A minibinder for a Listeria Tox-MPTase4 domain-containing protein

The surface covered by the binder had two neighbouring parts: an exposed strand, and a helical face bearing aromatic and aliphatic side chains. They belonged to our target, a Tox-MPTase4 domain-containing protein from Listeria, of which this sequence may be just one domain.

Target: MEVVQKGDGTLAYAPKSDFHSPQLNIDGNASYSALMHEQQHYLDDLANGFPGNEFNFQVTNRLKSEFHAYMKEIKIAEQAGNKILANQLFENYIREKNQILYGVSNY

Starting binder, 65 residues: MRKLIEIARKLAKAKRIIIEPIKEGISRLTIIDKDGKSKIKEYTQEEIAEILELLGKIVEEAERQ

Computed backbone of the complex, before any changes:
């Protein structure tokens, strides 16, 4: 999930801001795992009624959103029997959680 | 009834896809092909959910090969 600065070539879900509507951008080279990650952000925001950037980037809300998205990817990897990928995804989740909590993420 | 699987197959070959909720229950779907040409269509939220599910299956199957 990102604050929108994207022009091209990237996969991201961006919540509503003062400058644009909510957007799910899907690059033609997206992996299945990455697609499902960003799709989960779209689905979570849909369920919340698209409340916008301030809500989505509040620390508690962002942690919940990233947890849901990473758990989707991890479940997919485990169902495919790919334990190595599942463990990598969990470590990626922990890294992003720490970035959100300790303040180096780009908003 | 639209052929949503045919739409998902086009999306799987596109350069970029943009999905934007524009009003209650309706989203705009922008498809940019590899030549840079775009098509824009509106779909219901239910249609978008089905299109995304089908696209996921196509992408997943392609990765297994």
């Amino acid at each position: 999930m990102e604050v929108v600065q994207k022009g091209d070539g990237t996969l991201a879900y961006a919540p509503k801001s003062d400058f644009h509507s909510p957007q799910l951008n899907i690059d033609g080279n997206a992996s299945y795992s990455a697609l499902m990650h960003e799709q989960q952000h779209y689905l979570d925001d849909l369920a919340n009624g698209f409340p916008g950037n301030e809500f989505n980037f509040q620390v508690t809300n962002r942690l919940k959103s990233e947890f849901h998205a990473y758990m989707k990817e991890i479940k997919i990897a485990e169902q495919a029997g790919n334990k190595i990928l599942a463990n990598q995804l969990f470590e990626n989740y922990i890294r992003e959680k720490n970035q959100i909590l300790y303040g180096v993420s780009n908003y | 009834m639209r052929k949503l699987i045919e739409i998902a197959r086009k999306l799987a070959k596109a350069k970029r896809i943009i999905i934007e909720p524009i009003k209650e229950g309706i989203s705009r779907l922008t498809i940019i092909d590899k030549d840079g040409k775009s098509k824009i269509k509106e779909y219901t939220q239910e249609e978008i959910a089905e299109i995304l599910e089908l696209l996921g299956k196509i992408v997943e199957e392609a990765e297994r090969q």

The binder's first strand paired with the target's strand around Leu24 and Ile26, while its second helix lay across the target's Tyr32, Leu35, Gln39 and Tyr42. Nothing here was measured experimentally; the structures and the effects on binding are all computational predictions. A script chose the binder mutations, and each variant was compared with the template, meaning the best design up to that point.

Variant 1. We begin with glycine in place of Ala14, threonine in place of Ile19 and serine in place of Pro21. Ala14, in a loop, had grazed the target's Gly28; on the strand, Ile19 had met its Leu24, and Pro21 its Pro22 and Phe50. The variant ranked far worse. Thr19 kept the backbone pairing but lost the side-chain contact with Leu24, and Ser21 made new backbone hydrogen bonds but left Phe50. Reduced hydrophobic contact may have contributed, though no mutation was isolated.

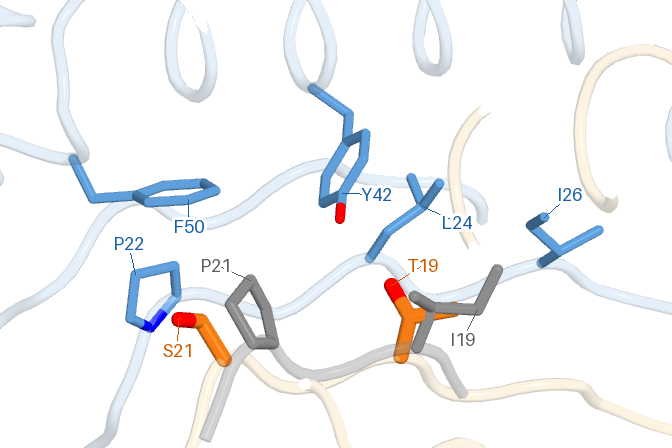
Serine in place of Pro21 and threonine in place of Ile19 near the target's Pro22, Leu24 and Phe50, with old side chains gray, new ones orange and target residues blue. Dashes in these pictures mark polar contacts in a single prediction; a bond that most other predictions lack is treated as absent in the text.

Variant 2. Next came lysine in place of Arg16 and serine in place of Leu52. The arginine had rested against the target's Asp8 and hydrogen-bonded to its Asn25, while the helical leucine had nestled among its Leu24, Gln39 and Tyr42. The predicted effect was strongly negative, and the binder could not be placed reliably. Serine was probably too small and polar for that site, although lysine may have shared the blame.

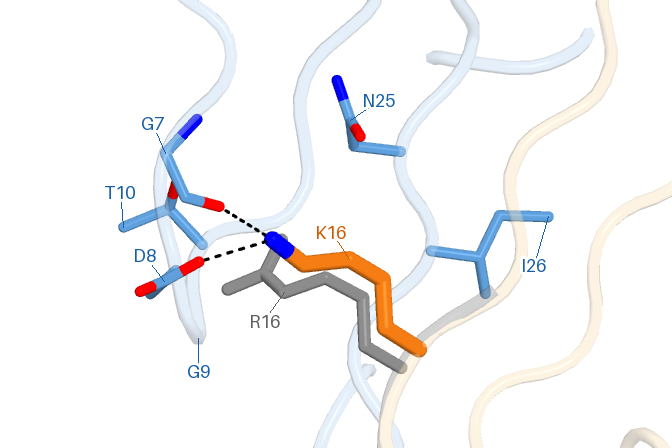
Lysine in place of Arg16, with the target's Asp8, Asn25 and Ile26.

Variant 3. Here we had alanine in place of Gly56, a helix residue that had only brushed the target's Tyr32, Leu35 and Met36. The modelled interaction got weaker. The new methyl group did reach Tyr32 and Met36, and alanine usually suits helices, but perhaps the two surfaces were already too close to accommodate it comfortably.

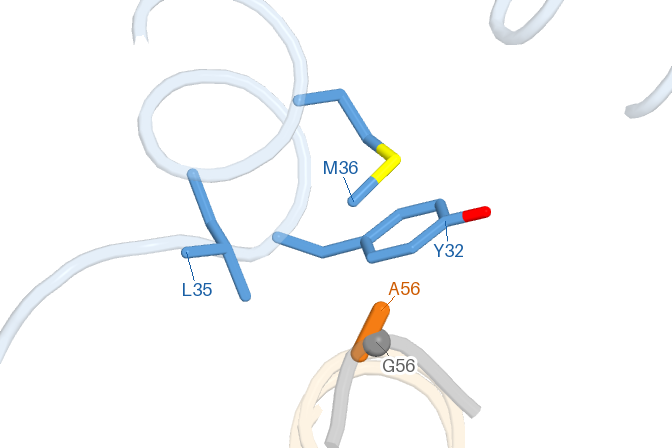
Alanine in place of Gly56, facing the target's Tyr32, Leu35 and Met36.

Variant 4. This one carried glutamate in place of Ile18, which had leaned from the strand onto the target's Asn25. It ranked worse. Glu18 hardly reached the target, and the pairing slipped along the strand: the binder's Lys15 now bonded to Ile26 instead of Gly28, and its Ile17 to Leu24 instead of Ile26. The branched, strand-favoring isoleucine may have helped hold the register.

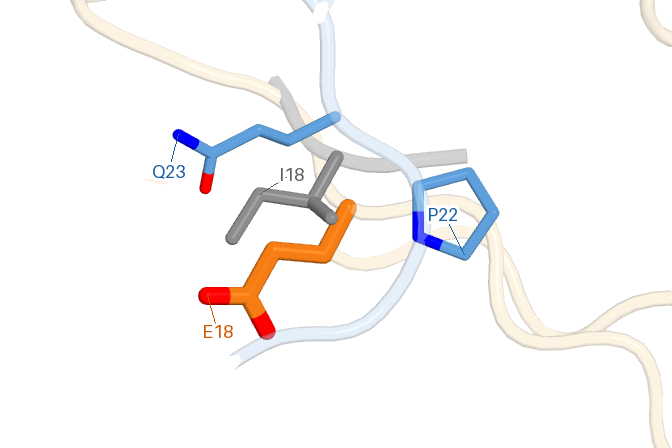
Glutamate in place of Ile18 near the target's Pro22 and Gln23, with the old binder laid onto the new pose.

Variant 5. Then came leucine in place of Glu20 and methionine in place of Ser27. Glu20 had hydrogen-bonded to the target's Ser21 and touched its Gln23; Ser27, on the binder's second strand, had skimmed the target's Tyr42. Binding was predicted to be much weaker, with no trustworthy arrangement of the complex. A lost polar contact or crowding by methionine could have been responsible.

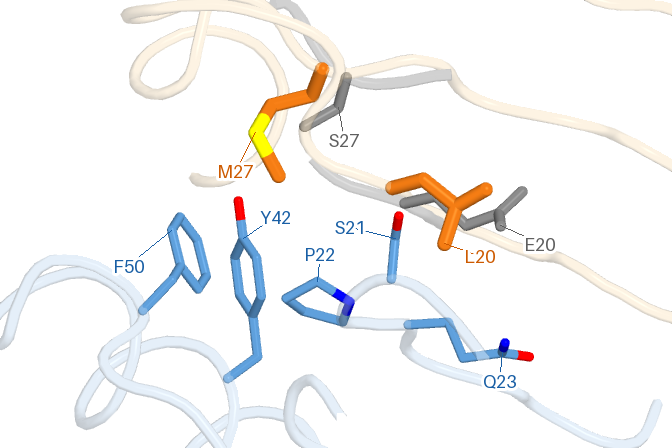
Leucine in place of Glu20 and methionine in place of Ser27, with the target's Ser21, Gln23 and Tyr42.

Variant 6. This variant combined leucine in place of Ile18, the neighbour of the target's Asn25, with valine in place of Gly56, close to its Tyr32, Leu35 and Met36. The modelled interaction got much weaker. Leu18 added a contact with the target's Gln23, and Val56 engaged those helical residues, but the binder's Ile48 lost Tyr42 and its Leu52 lost Leu24. Valine may have propped the helix away, consistent with the alanine result, though Leu18 was not tested alone.

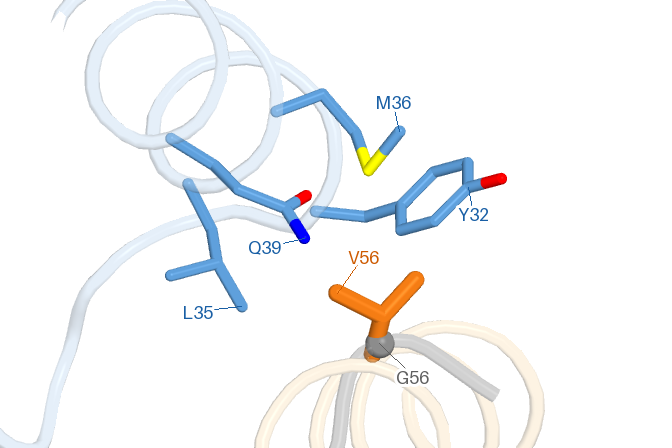
Valine in place of Gly56, with the target's Tyr32, Leu35, Met36 and Gln39.

Variant 7. Within the second helix, we had tryptophan in place of Leu52 and isoleucine in place of Gly56. The leucine had contacted the target's Leu24, Gln39 and Tyr42, and the glycine had lain a turn further on, beside its Met36. The variant ranked far worse, and its position on the target was uncertain. Together, the larger side chains probably overfilled a closely fitting surface.

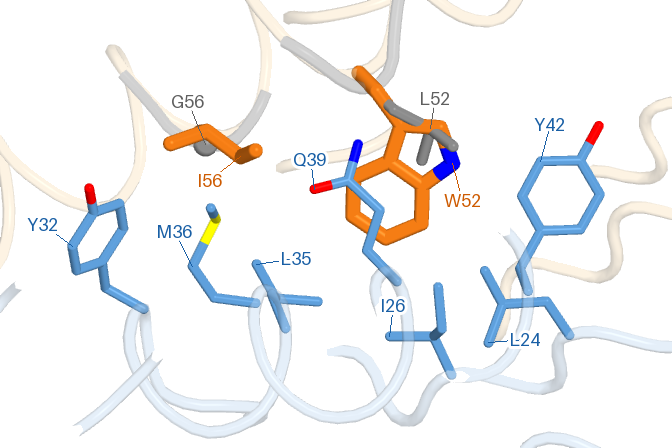
Tryptophan in place of Leu52 and isoleucine in place of Gly56, with the target's Leu24, Met36, Gln39 and Tyr42.

Variant 8. Now consider alanine in place of Pro21, which had sat against the target's Pro22 and Phe50. The variant was predicted to bind more tightly and became the template. Ala21 kept those contacts and added a backbone hydrogen bond to Pro22, although the binder's Ile18 and Glu20 lost their contacts. Proline has no amide hydrogen to donate, so removing it probably extended the strand pairing. Serine had made the same bond in variant 1, but without retaining Phe50 and alongside other mutations.

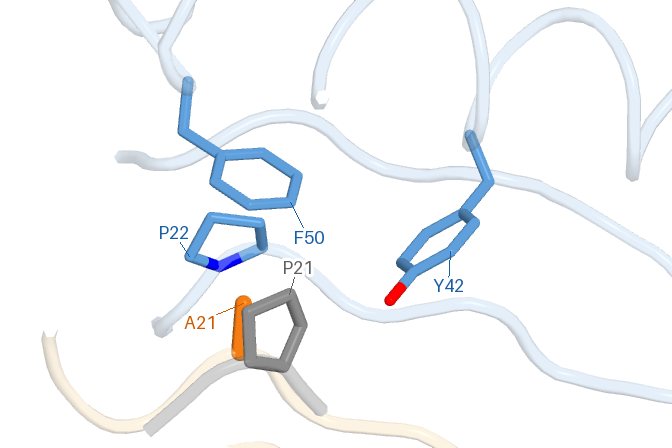
Alanine in place of Pro21, beside the target's Pro22, Tyr42 and Phe50.

Variant 9. The Ala21 template received arginine in place of Lys15, whose backbone had paired with the target's Gly28. The predicted effect was large and negative. Both the backbone bond and the positive charge were preserved, so the contacts did not explain this result.

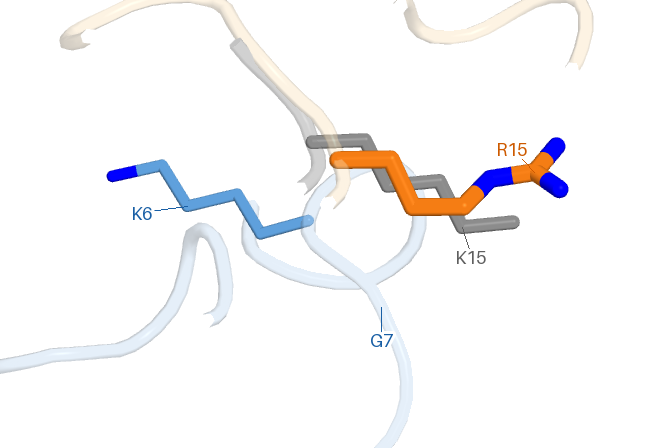
Arginine in place of Lys15, shown with the target's Lys6 and Gly7.

Variant 10. One position along, we had glutamine in place of Arg16, the partner of the target's Asp8 and Asn25. This variant was predicted to bind much more weakly. Gln16 only grazed the target's Asn25 and Ile26, while the binder's Gln45 picked up Phe50. In this setting, glutamine apparently gave up arginine's interactions without forming replacements.

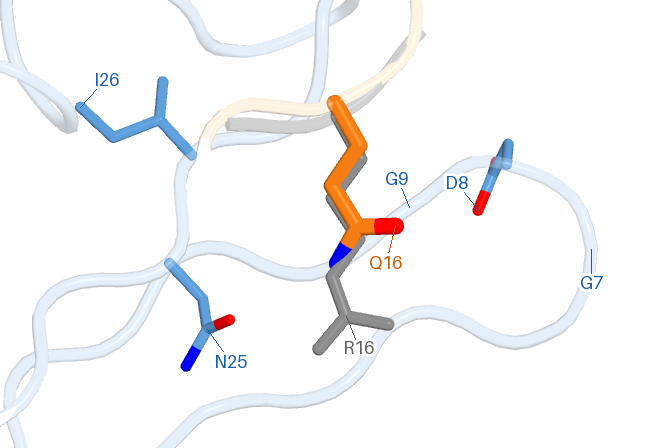
Glutamine in place of Arg16, with the target's Asp8, Asn25 and Ile26.

Variant 11. Three mutations arrived together: glutamate in place of Arg16, aspartate in place of Glu60 and proline in place of Glu63. Arg16 had lain by the target's Asp8, both helical glutamates had touched its Tyr32, and Glu63 had also met its Ser31. The variant ranked far worse and yielded no dependable binding geometry. Repulsion between Glu16 and Asp8 was one possible cause, and disruption of the helix end by proline another.

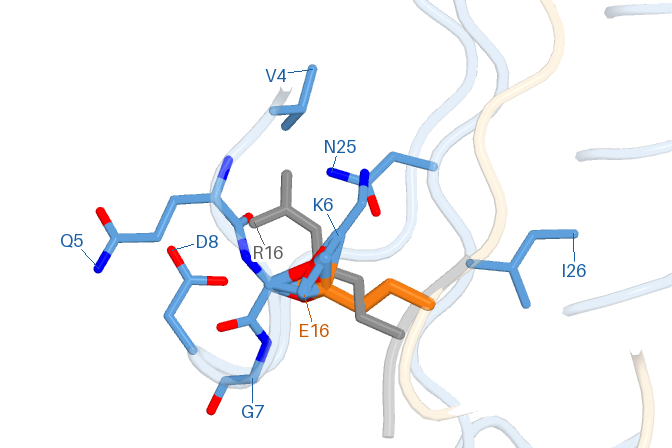
Glutamate in place of Arg16, with the target's Lys6, Asp8 and Asn25.

Variant 12. Next was histidine in place of Arg16, again replacing the side chain that had contacted the target's Asp8 and Asn25. The modelled interaction got stronger, and His16 joined Ala21 in the template. The histidine lay against the target's Gly9, Asn25 and Ile26, hydrogen-bonding to Asn25 and to the Ile26 backbone. The binder's Ile18 and Glu20 also settled against Gln23. A compact ring able to donate and accept hydrogen bonds seemed to suit this polar corner.

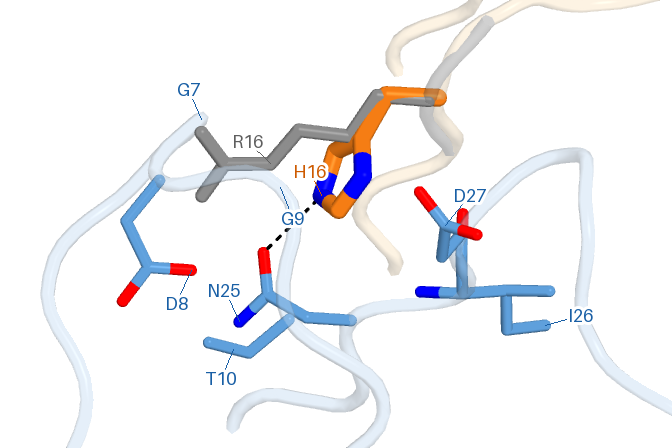
Histidine in place of Arg16, among the target's Gly9, Asn25 and Ile26.

Variant 13. This variant had isoleucine in place of His16, methionine in place of Ala21 and methionine in place of Leu55. His16 had bonded to the target's Asn25 and Ile26, Ala21 had met its Pro22 and Phe50, and the helical Leu55 had touched its Leu35. The predicted effect was strongly negative, with no reliable docking. Isoleucine could not supply histidine's side-chain hydrogen bonds, but either methionine might also have fitted poorly.

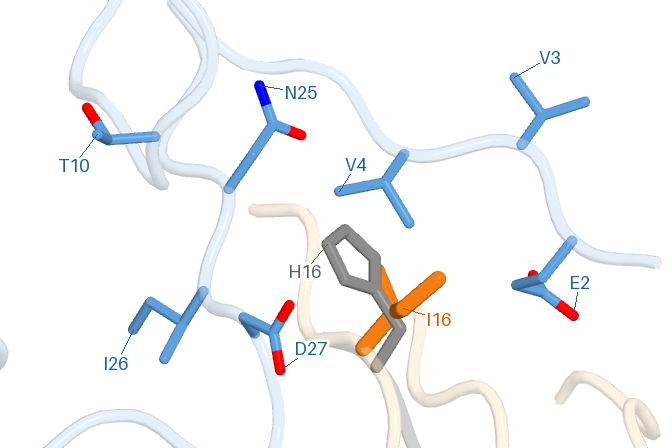
Isoleucine in place of His16, with the target's Thr10, Asn25 and Ile26.

Variant 14. Then we had valine in place of Ile18, serine in place of Ile19 and histidine in place of Glu53. Ile18 had touched the target's Gln23, Ile19 its Leu24 and Tyr42, and the helical Glu53 had just reached its Gln39. The variant was predicted to bind far more weakly, and its placement was unresolved. As with threonine earlier, a small polar residue at 19 probably removed useful hydrophobic contact, though the other mutations may have mattered.

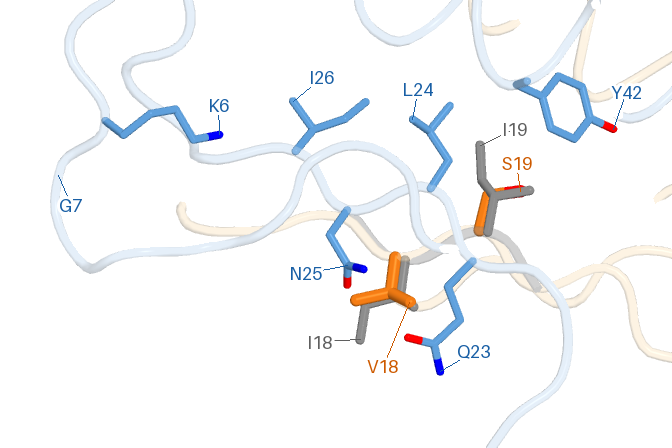
Serine in place of Ile19 and valine in place of Ile18, with the target's Gln23, Leu24 and Tyr42.

Variant 15. Near the helix end came isoleucine in place of Glu63, which had lain against the target's Ser31 and Tyr32 and hydrogen-bonded to the Tyr32 backbone. The modelled interaction got far weaker. Ile63 touched the target's Ala80 instead, and the binder's His16, Ile18 and Leu52 all lost contacts. The glutamate had probably anchored this end of the helix in a way that a hydrocarbon side chain could not.

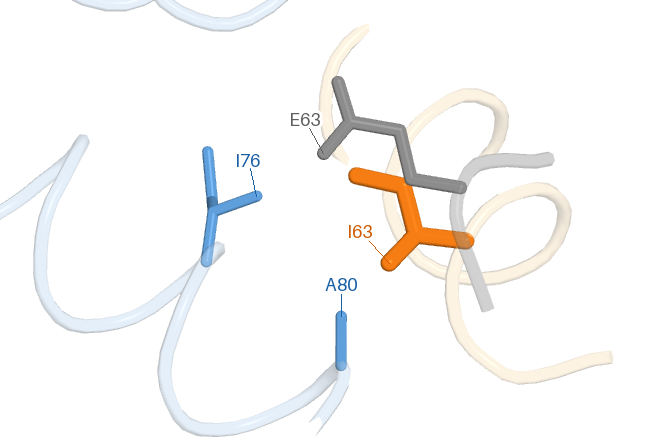
Isoleucine in place of Glu63 near the target's Ile76 and Ala80, with the old binder laid onto the new pose.

Variant 16. Also on that helix, we had valine in place of Ala49 and glutamine in place of Glu60. Ala49 had scarcely reached the target's Leu43, while Glu60 had touched and hydrogen-bonded to its Tyr32. The predicted effect was positive, and both mutations entered the template. Val49 now rested on Leu43, Gln60 stayed against Tyr32 without the hydrogen bond, and the binder's Gln45 bonded to the target's Tyr42. Valine may have filled a small hydrophobic gap, but neither mutation was tested separately.

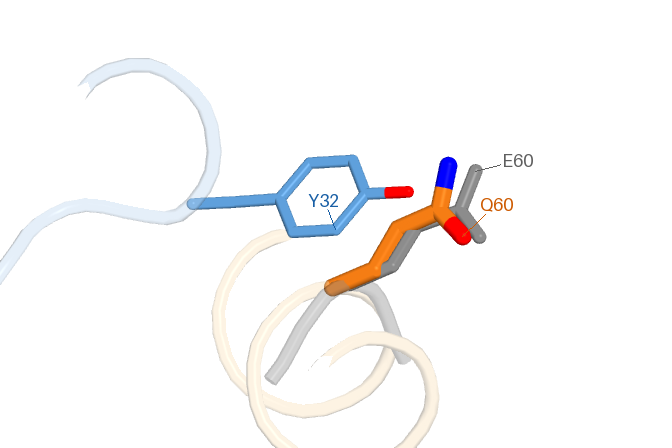
Glutamine in place of Glu60, beside the target's Tyr32.

Variant 17. Back on the strand came glutamate in place of Ile17, which had met the target's Ile26 through both backbone pairing and side-chain contact. The variant ranked far worse, and no credible complex emerged. Pressing a charged group against that hydrophobic neighbour was probably too costly.

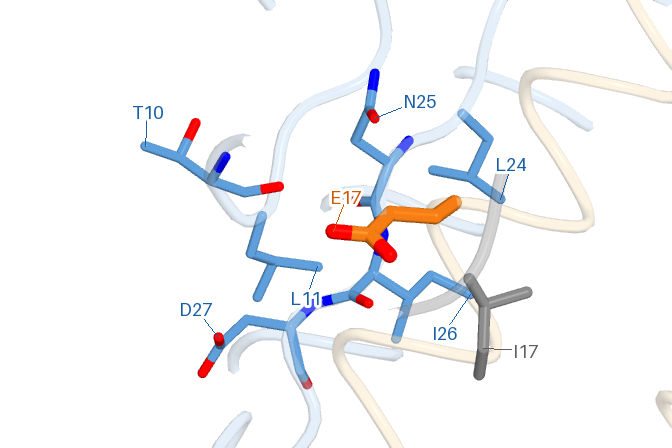
Glutamate in place of Ile17 near the target's Leu24 and Ile26, with the variant laid onto the earlier design's pose.

Variant 18. Here we had histidine in place of Ile19, which had paired with the target's Leu24 and lain against both it and Tyr42. Predicted binding became much weaker. His19 retained these contacts, but the binder's His16 lost the target's Asp8 and Gly9, and its Ile18 lost Gln23. The flat, more polar ring may have fitted less well and unsettled the rest of the strand.

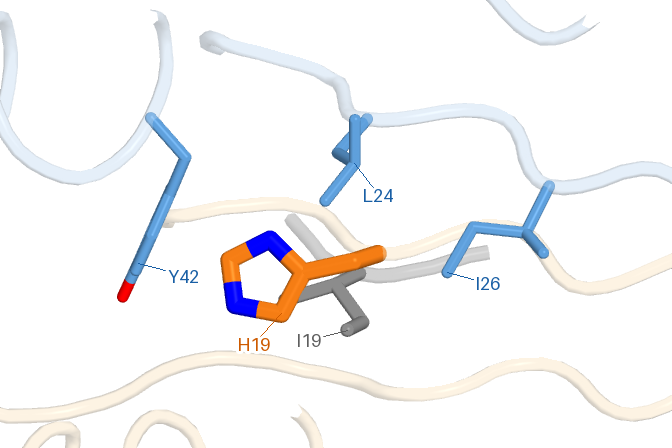
Histidine in place of Ile19, with the target's Leu24, Ile26 and Tyr42.

Variant 19. This variant brought serine in place of Lys3, glutamine in place of His16 and alanine in place of Ser27. Lys3, in a loop, had no lasting target contact, and Ser27 had skimmed the target's Tyr42. His16 had touched the target's loop from Asp8 to Thr10 and bonded to its Asn25 and Ile26. The variant ranked better and became the template. Gln16 lay against the target's Gly9 and hydrogen-bonded to the backbones of Thr10 and Ile26, while Ser3 and Ala27 gained no contacts. Glutamine had lacked these bonds in variant 10, so its value probably depended on the surrounding sequence, and the improvement could not be assigned to it alone.

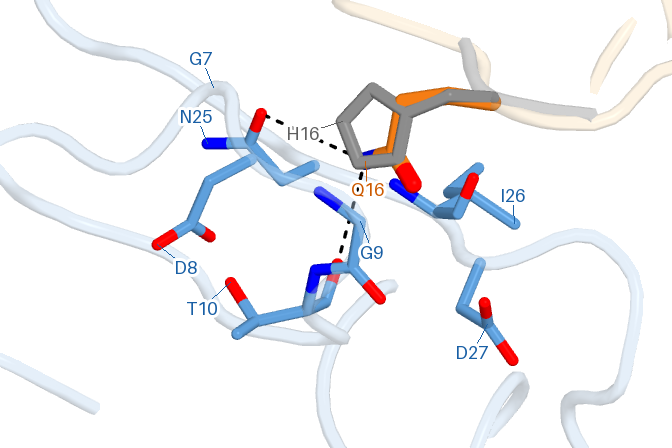
Glutamine in place of His16, with the target's Gly9, Thr10 and Ile26.

That last variant was the best overall, carrying Ser3, Gln16, Ala21, Ala27, Val49 and Gln60. It ranked far better than the starting binder, and its interface was predicted with confidence.

Final binder: MRSLIEIARKLAKAKQIIIEAIKEGIARLTIIDKDGKSKIKEYTQEEIVEILELLGKIVQEAERQ

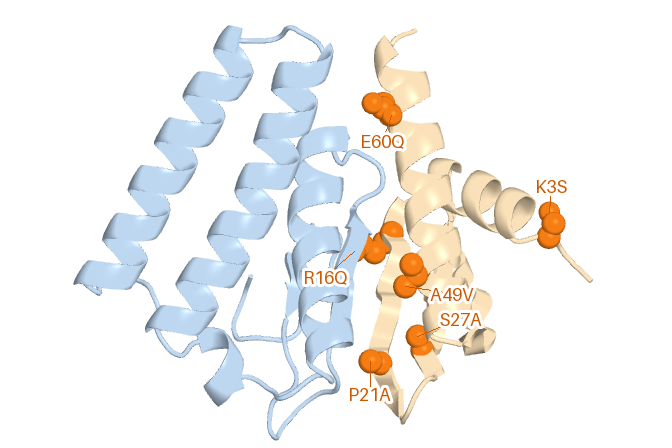
The whole final complex, with the target pale blue, the binder pale orange and the side chains that differ from the start as orange spheres.

So what did this target want? The predictions favored a binder strand paired from the target's Gly28 to its Pro22, with isoleucines at binder positions 17 and 19 covering Ile26 and Leu24. They favored keeping Lys15 and Ile18, and having alanine at 21, where it could hydrogen-bond through its backbone and still touch the target's Phe50. Position 16 did best with a side chain that found hydrogen bonds to the target's backbone: histidine, or glutamine in the final setting only.

Along the binder's helix, the predictions favored moderately sized hydrophobic residues at 48, 49, 52, 55 and 59, facing the target's Tyr42, Leu43, Leu24, Leu35 and Tyr32, although their individual contributions were not isolated. They also favored glycine at 56 and a glutamate at 63 bonding to the Tyr32 backbone. They argued against polar or charged residues at 17 and 19, added bulk at 56, and a hydrophobic replacement at 63.